The binder covers a patch of beta strands and neighboring loops on bacterial large ribosomal subunit protein bL21, a surface that mixes charged and hydrophobic side chains. It is a nanobody (VHH), numbered sequentially along its chain rather than by an antibody scheme. Nothing here is measured: the structures are predicted, and each change in binding reflects how a model rates that variant's interface.

Target: MYAIVDVGGKQYKVEEEQIIYVEKVKSVEAGDEITLDKVLFLKTDENSKVGTPYVDGAKVVAEVVEHGKDRKVQIVKFEGRKNYRRKKGHRQPYTALKVKEIQG

Starting nanobody: QVQLVESGGGSVQAGGSLRLSCAASGSISSIDSMGWYRQAPGKQRELVAAIYSNGGTRYADFVKGRFTISRDNAKNTVYLQMNSLKPEDTAVYYCKALRNGDDNPYLVRSYWGQGTQVTVSS

The two are predicted to dock like this:
């Protein structure tokens, strides 16, 4: 059983008991339980449901594990000289979610 | 705040039936879903059945059509009709409710009852 959910305009495949890393959800804190209600697709053992655009009544319940910054993004800038490079770390904020239950 | 009160547990012989009830009270207008979990000694708590706000239901594989969850919205009560009980169904059964947060569309809160013992003798 898995779902495809939209969080912040990005899509994630989720399964129960999985930890997923989404773009930071600023309004929640570690330890909170949340719902993700923008379910685009739901696959169960018996059938599948395709959203138009969302599967009605489907939700994903998750626990917020942490907020963090993941994966440095190296930004290479050229400043009027050939082969001049300036490495600048840019860490993407994320929220780690443990998927507790897929409802649908 | 939500309070959950289970009832209907007890001892039965294998093949028997029990009906569990869970009445919800307090701030119940925002309850999203309710369900039953069980925990046998030395085991982790596991889902038995759930009923969602849209009327949809989910059953654990081990239920195999023996149990039925239902909801009386007027009484804010969920029931678990348990038929064809087996000794392996012996456990403490807990009611769970998920309540939507009032101030954040993402938040939910889990509330648990105190549990009711079900014992099935062979």
């Amino acid at each position: 059983m898995y779902a495809i959910v939209d969080v912040g305009g990005k899509q994630y495949k989720v399964e129960e008991e999985q930890i997923i890393y989404v773009e930071k959800v600023k309004s929640v804190e570690a330890g909170d339980e949340i719902t993700l209600d923008k379910v685009l697709f739901l696959k169960t053992d018996e059938n599948s449901k395709v959203g138009t655009p969302y599967v009605d009544g489907a939700k994903v319940v998750a626990e917020v594990v942490e907020h963090g910054k993941d994966r440095k993004v190296q930004i290479v800038k050229f400043e009027g000289r050939k082969n001049y490079r300036r490495k600048k770390g840019h860490r993407q904020p994320y929220t780690a979610l443990k998927v507790k239950e897929i409802q649908g | 705040q939500v309070q959950l009160v289970e009832s209907g547990g007890g001892s039965v012989q294998a093949g028997g039936s029990l009906r569990l009830s869970c009445a919800a009270s307090g701030s119940i207008s925002s309850i999203d879903s309710m369900g039953w979990y069980r925990q046998a000694p030395g085991k982790q708590r596991e889902l038995v059945a759930a009923i969602y706000s849209n009327g949809g239901t989910r059953y654990a594989d081990f239920v195999k059509g023996r149990f039925t969850i239902s909801r009386d919205n007027a009484k804010n009560t969920v029931y678990l009709q348990m038929n064809s009980l087996k000794p392996e169904d012996t456990a403490v059964y807990y009611c769970k409710a998920l309540r939507n947060g009032d101030d954040n569309p993402y938040l939910v809160r889990s509330y648990w009852g105190q549990g009711t013992q079900v014992t099935v003798s062979s």

Substitutions always refer to the binder, and target residues are marked as such. Each mutant is built on the running best, initially the starting nanobody, and compared with it.

## Mutant 1

What does D32->V/L98->V/N104->A do to binding?

Prediction: It is computed to be strongly unfavorable, with no reliable pose. Beforehand, D32 in CDR1 forms a salt bridge with target K59, while in CDR3 L98 rests against target V61 and N104 hydrogen-bonds to the target S27 backbone. Valine and alanine side chains cannot make those polar bonds, though no single substitution can be blamed.

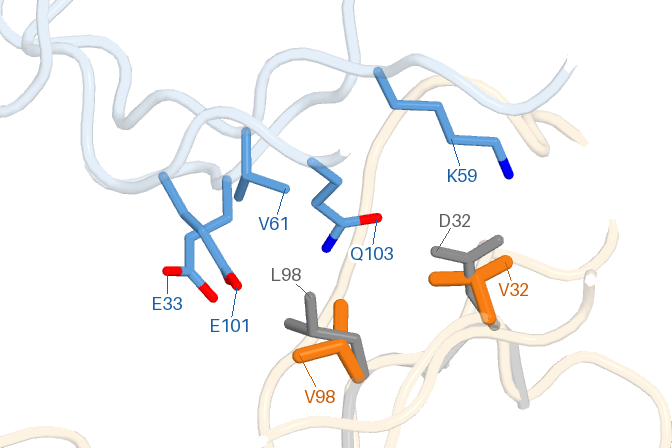
L98->V and D32->V overlaid on the earlier pose near target K59 and V61, with old side chains gray, new ones orange and target residues blue. Each close-up shows one of several predicted models, with close polar atoms joined by dashes; the text goes by what most predictions agree on, which may be fewer bonds.

## Mutant 2

How does Y52->W/V108->K fare?

Prediction: The pair is computed to be very unfavorable, and its placement is uncertain. Y52 in CDR2 had hydrogen-bonded to target E101 and leaned on Q103. V108 in CDR3 had paired backbones with target E33 and packed against E33, I34 and T35, a snug site that may not suit a charged lysine.

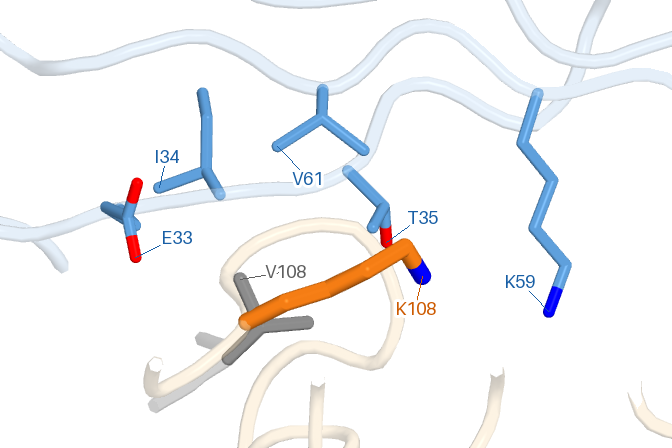
V108->K overlaid on the earlier pose, beside target E33, I34 and T35.

## Mutant 3

What follows from Y52->G/S53->E/L107->A?

Prediction: A sharply unfavorable change is computed, without a trustworthy complex. Glycine removes the ring that met target E101 and Q103, and alanine shortens the CDR3 leucine lying against target D32. S53 only grazed target K59, and a glutamate there evidently does not rescue the mutant.

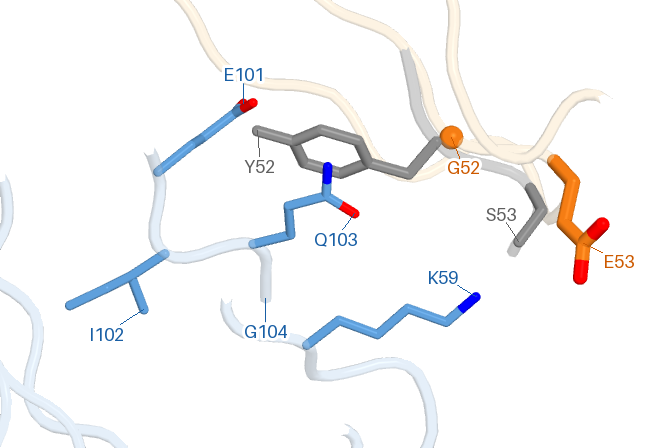
Y52->G and S53->E overlaid on the earlier pose, near target K59, E101 and Q103.

## Mutant 4

What is expected of R58->Q/R109->S?

Prediction: This is computed to be highly unfavorable, leaving the pose unresolved. R58 in CDR2 had a salt bridge to target E16 and a hydrogen bond to the I102 backbone; R109 in CDR3 brushed target D32 and E33. Removing two positive charges near acidic residues may contribute.

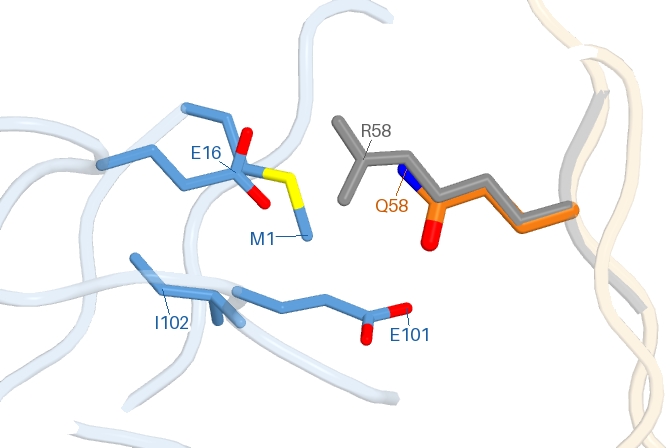
R58->Q overlaid on the earlier pose, near target E16 and I102.

## Mutant 5

How does Y52->N/N54->Q/N104->G compare?

Prediction: It is computed to be far less favorable, with no dependable docking. Asparagine lacks the broad ring that Y52 set against target Q103, and glycine has no side chain to bond with target S27. N54 in CDR2 had only skimmed target D56 and G57.

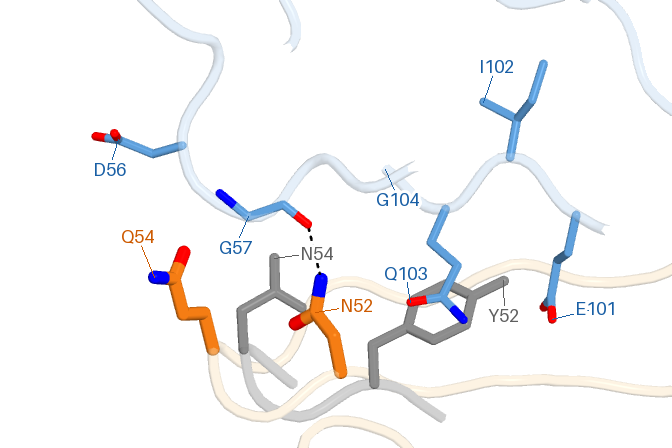
Y52->N and N54->Q near target G57, E101 and Q103.

## Mutant 6

What happens with S33->E/N104->S?

Prediction: The result is computed to be strongly unfavorable, and the binding mode is unclear. S33 in CDR1 hardly reached target Q103, while N104 bonded to target S27. Serine may be too short for that bond, or glutamate unwelcome near an acidic surface.

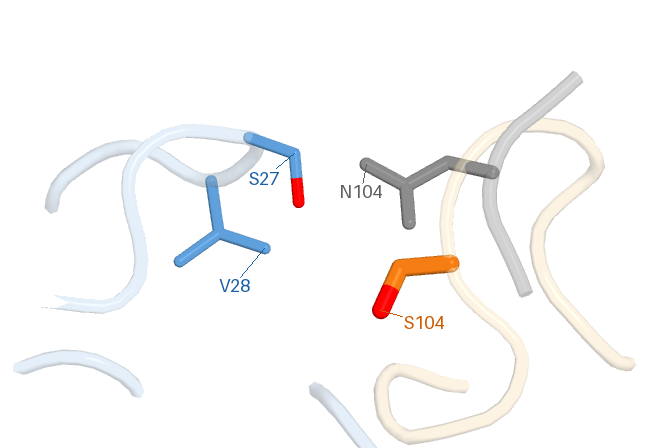
N104->S overlaid on the earlier pose, beside target S27 and V28.

## Mutant 7

What does Y52->W/L98->R/N100->K bring?

Prediction: It is computed to be favorable and becomes the running best. W52 trades tyrosine's hydrogen bond for packing across target E101, Q103 and G104. R98 keeps leucine's contact with target V61 and adds salt bridges to E33 and E101. CDR3 position 100, previously without a steady partner, now forms a salt bridge with target D37, and binder N54 gains a bond to the target G57 backbone. Charge complementarity is a plausible reason, although the three substitutions share the credit.

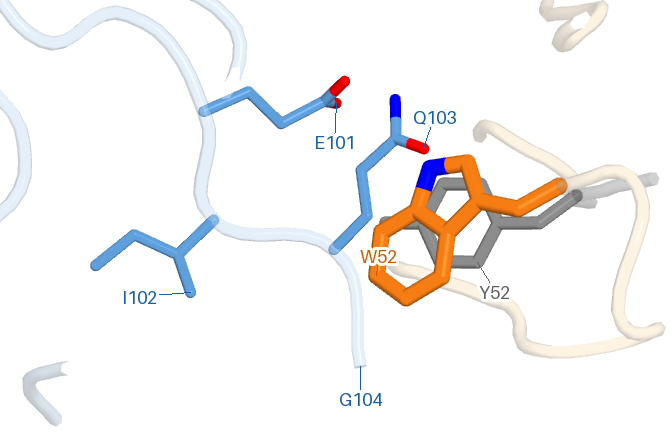
Y52->W beside target E101, Q103 and G104.

## Mutant 8

How does S53->D/R58->K/V108->A perform?

Prediction: A large unfavorable shift is computed, with no credible pose. Alanine offers less surface than V108 did to target E33, I34 and T35. Lysine retains the charge that R58 presented to target E16, and S53 had little contact to lose, so reduced packing is one possible cause.

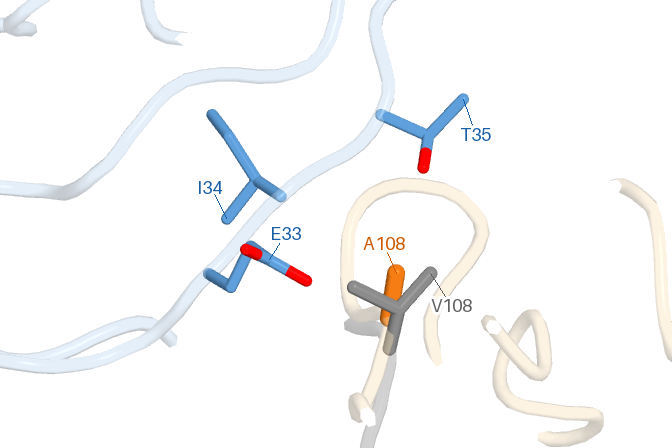
V108->A beside target E33, I34 and T35.

## Mutant 9

What is the effect of N54->Q/R98->Y?

Prediction: It is computed to be very unfavorable, and the model cannot settle the complex. Tyrosine cannot replace the salt bridges from R98 to target E33 and E101. The longer glutamine may also spoil the fit N54 had against target G57.

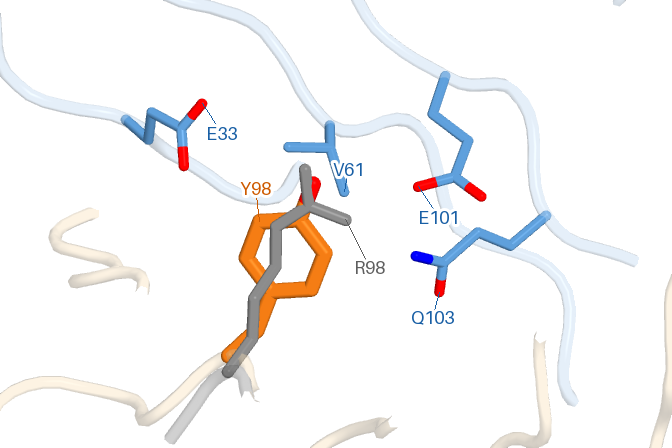
R98->Y near target E33, V61 and E101.

## Mutant 10

Where does Y106->K/V108->L lead?

Prediction: This CDR3 pair is computed to be favorable and joins the running best. Both positions keep their backbone hydrogen bonds, 106 to target T35 and 108 to target E33. L108 now reaches target V61 instead of I34 and T35, while K106 gives up tyrosine's packing on target V25, I34 and L36. The bonds from binder K100 to target D37 and binder N104 to target S27 also disappear. With so much lost, the contacts do not readily explain the gain.

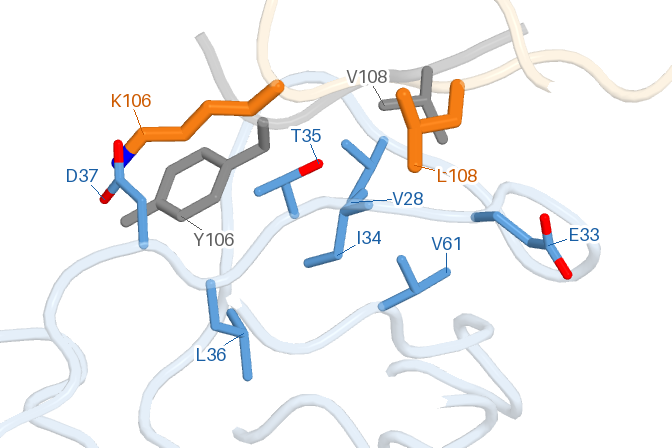
Y106->K and V108->L along target E33, I34, T35 and V61.

## Mutant 11

What comes of R58->P/K106->R?

Prediction: It is computed to be about neutral, so the running best stands. Proline loses the salt bridge to target E16, while R106 keeps the backbone bond to target T35 and adds packing there. Binder N54 also gains a bond to target G104. Either the changes offset one another or the E16 bridge matters little here.

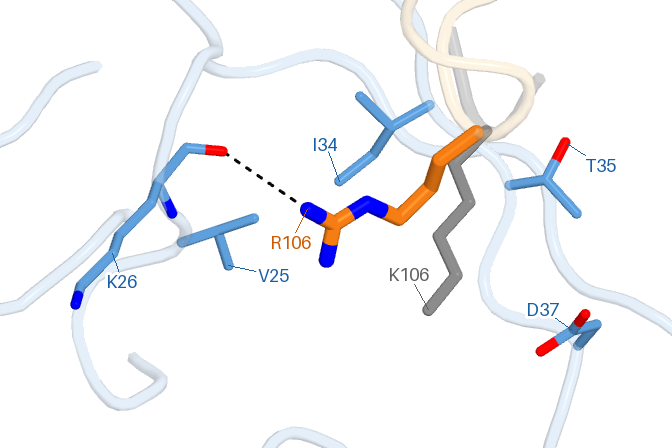
K106->R near target I34, T35 and D37.

## Mutant 12

What does W52->Y/R98->L do?

Prediction: Restoring these two starting residues is computed to be strongly unfavorable, with the pose in doubt. Leucine forfeits the salt bridges to target E33 and E101, and tyrosine is smaller than the ring that covered target Q103 and G104. Both residues docked in the starting design, so context seems to matter.

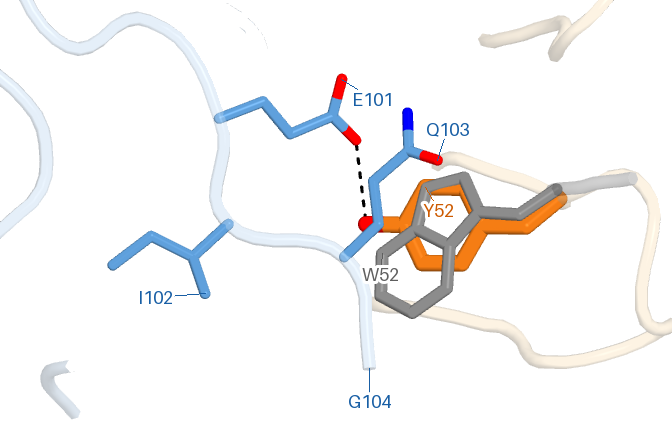
W52->Y beside target E101, Q103 and G104.

## Mutant 13

How about W52->Y/S110->N?

Prediction: This is computed to be unfavorable by a wide margin. Y52 packs on target E101 and Q103 but misses G104, and N110 in CDR3 loses serine's hydrogen bond to target E33. The R98 bridge to target E33 and the N54 bond to target G57 also vanish, suggesting that the disturbance spreads to neighbors.

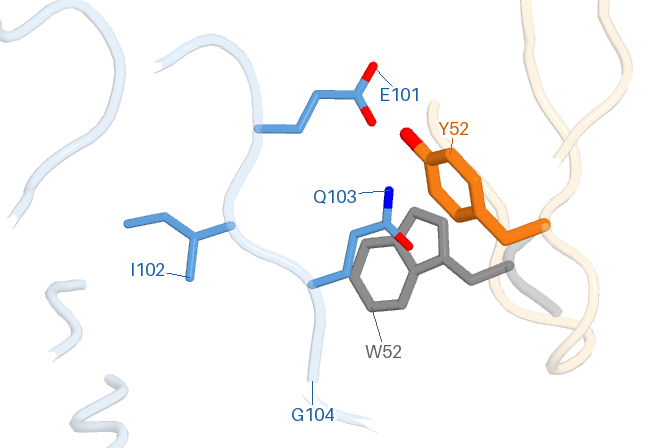
W52->Y with target E101, I102, Q103 and G104.

## Mutant 14

What results from S53->T/K100->R/L107->F?

Prediction: The trio is computed to be unfavorable. F107 lies against target S27, V28 and I34, whereas leucine met target V28 and D32. Neither T53 nor R100 finds a steady partner, though binder K100 had sat near the like-charged target K59. Binder K96 gains a salt bridge to target E33, but N54 loses its bond to target G57. These mixed changes single out no cause.

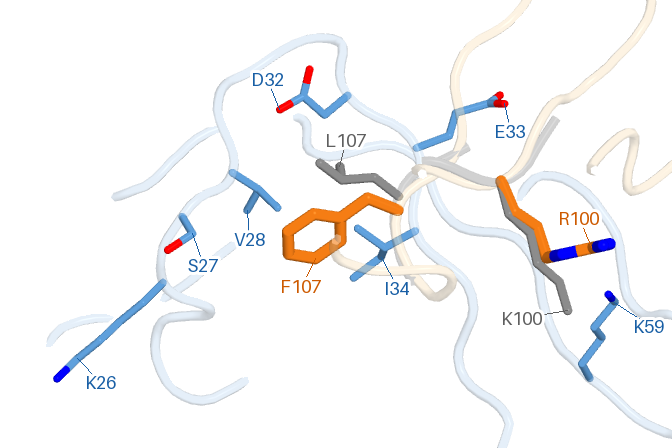
L107->F and K100->R near target S27, V28, I34 and K59.

## Mutant 15

How is D32->Y/A50->F/K106->L rated?

Prediction: It is computed to be heavily unfavorable, and the binder shifts. Y32 exchanges the salt bridge with target K59 for packing there and a hydrogen bond to target Q103. L106 retains its backbone bond and adds contact with target I34, while F50 in CDR2, like alanine, scarcely meets target E101. The added bulk may displace CDR2, since W52 loses target G104 and N54 loses target G57.

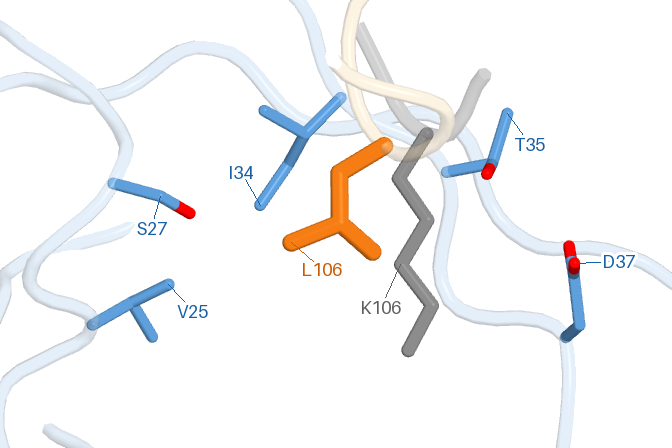
K106->L near target V25, I34 and T35.

## Mutant 16

What does S33->H/R98->F produce?

Prediction: A strongly unfavorable outcome is computed, with no reliable placement. Phenylalanine cannot pair with target E33 and E101 as R98 did, echoing the tyrosine in mutant 9. Histidine also adds bulk where S33 lightly touched target Q103.

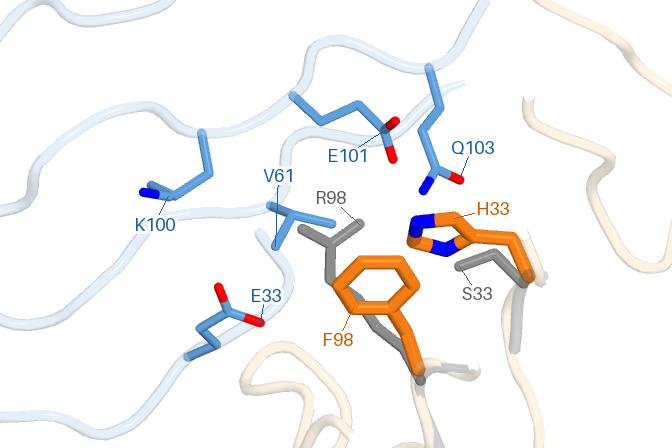
R98->F and S33->H overlaid on the earlier pose, near target E33, E101 and Q103.

## Mutant 17

What is the outlook for W52->D/R98->H/K100->Q?

Prediction: It is computed to be much less favorable, and the geometry is uncertain. Aspartate replaces the ring on target Q103 and G104 with a negative charge near target E101. Histidine, shorter and mostly neutral, probably cannot maintain arginine's salt bridges. Removing the positive charge near target K59 does not compensate.

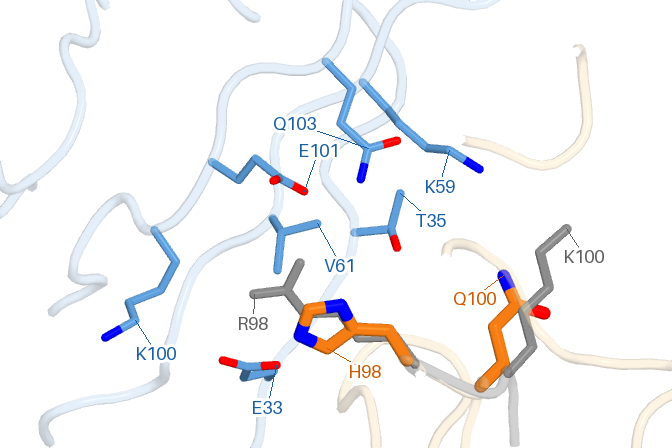
R98->H and K100->Q overlaid on the earlier pose, near target E33, K59 and E101.

## Mutant 18

How does D32->S/L107->G/L108->A turn out?

Prediction: The set is computed to be severely unfavorable, without a convincing pose. Serine cannot form the salt bridge to target K59. Trimming both leucines removes side chains that covered target V28, D32, E33 and V61, and glycine may loosen the paired CDR3 strand.

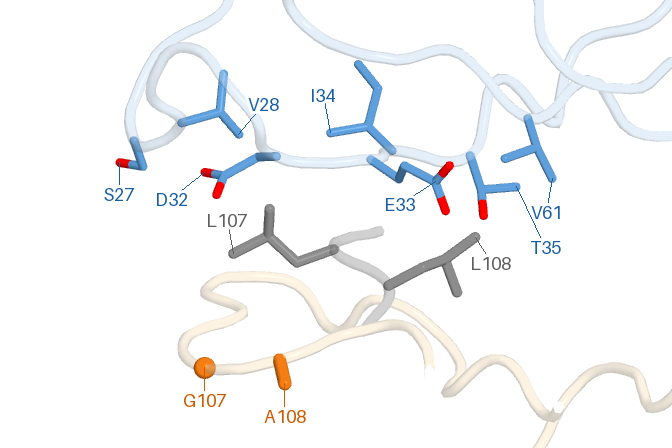
L108->A and L107->G overlaid on the earlier pose, near target V28, D32, E33 and V61.

## Mutant 19

What changes with D32->N/K106->Y?

Prediction: The pair is computed to be favorable and becomes the running best. N32 gives up the salt bridge to target K59 for a hydrogen bond to Q103. Y106 keeps the backbone bond to target T35 and again covers V25, I34 and L36, a hydrophobic patch suited to its ring. Binder K100 leaves target K59 and regains its bridge to D37, and N54 bonds to target G104. The gain may therefore come from several places.

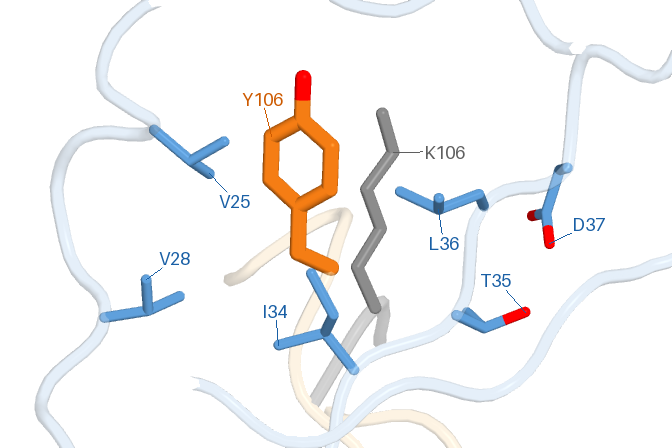
K106->Y beside target V25, I34, T35 and L36.

## What the target favors

Mutant 19 is the overall best, with a confidently modelled interface and predicted binding far better than the start. It carries D32->N/Y52->W/L98->R/N100->K/V108->L, with tyrosine restored at 106.

Final nanobody: QVQLVESGGGSVQAGGSLRLSCAASGSISSINSMGWYRQAPGKQRELVAAIWSNGGTRYADFVKGRFTISRDNAKNTVYLQMNSLKPEDTAVYYCKARRKGDDNPYLLRSYWGQGTQVTVSS

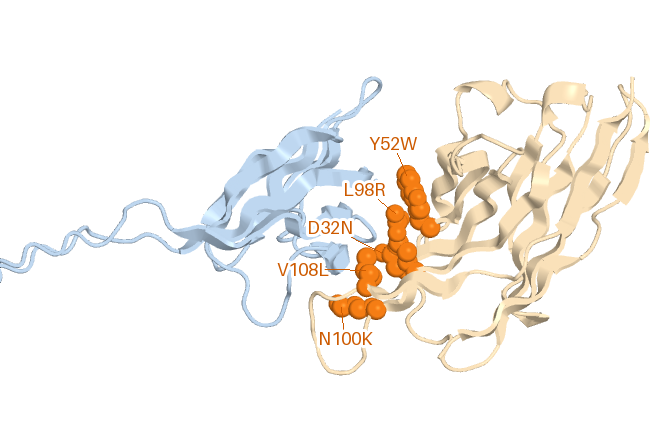
The final complex, with the target pale blue, the binder pale orange and side chains that differ from the start as orange spheres.

The predictions favor a CDR3 that pairs its backbone with target E33 and T35 through binder positions 108 and 106. Leucines suit 107 and 108, the latter reaching target V61. Tyrosine at 106 covers the hydrophobic patch, although lysine and arginine are tolerated.

They also favor positive charge facing the target's acids: binder R98 between E33 and E101, and binder K100 at D37. R58 reaches target E16 but appears more dispensable. Tryptophan suits binder position 52, against target E101 and Q103, and asparagines at 32, 54 and 104 supply hydrogen bonds to target Q103, G57 and S27, respectively.

The predictions argue against shrinking 52, 107 or 108, or replacing R98 with an uncharged residue. Because every mutant combines substitutions, these preferences are inferences, and none is established for one position alone.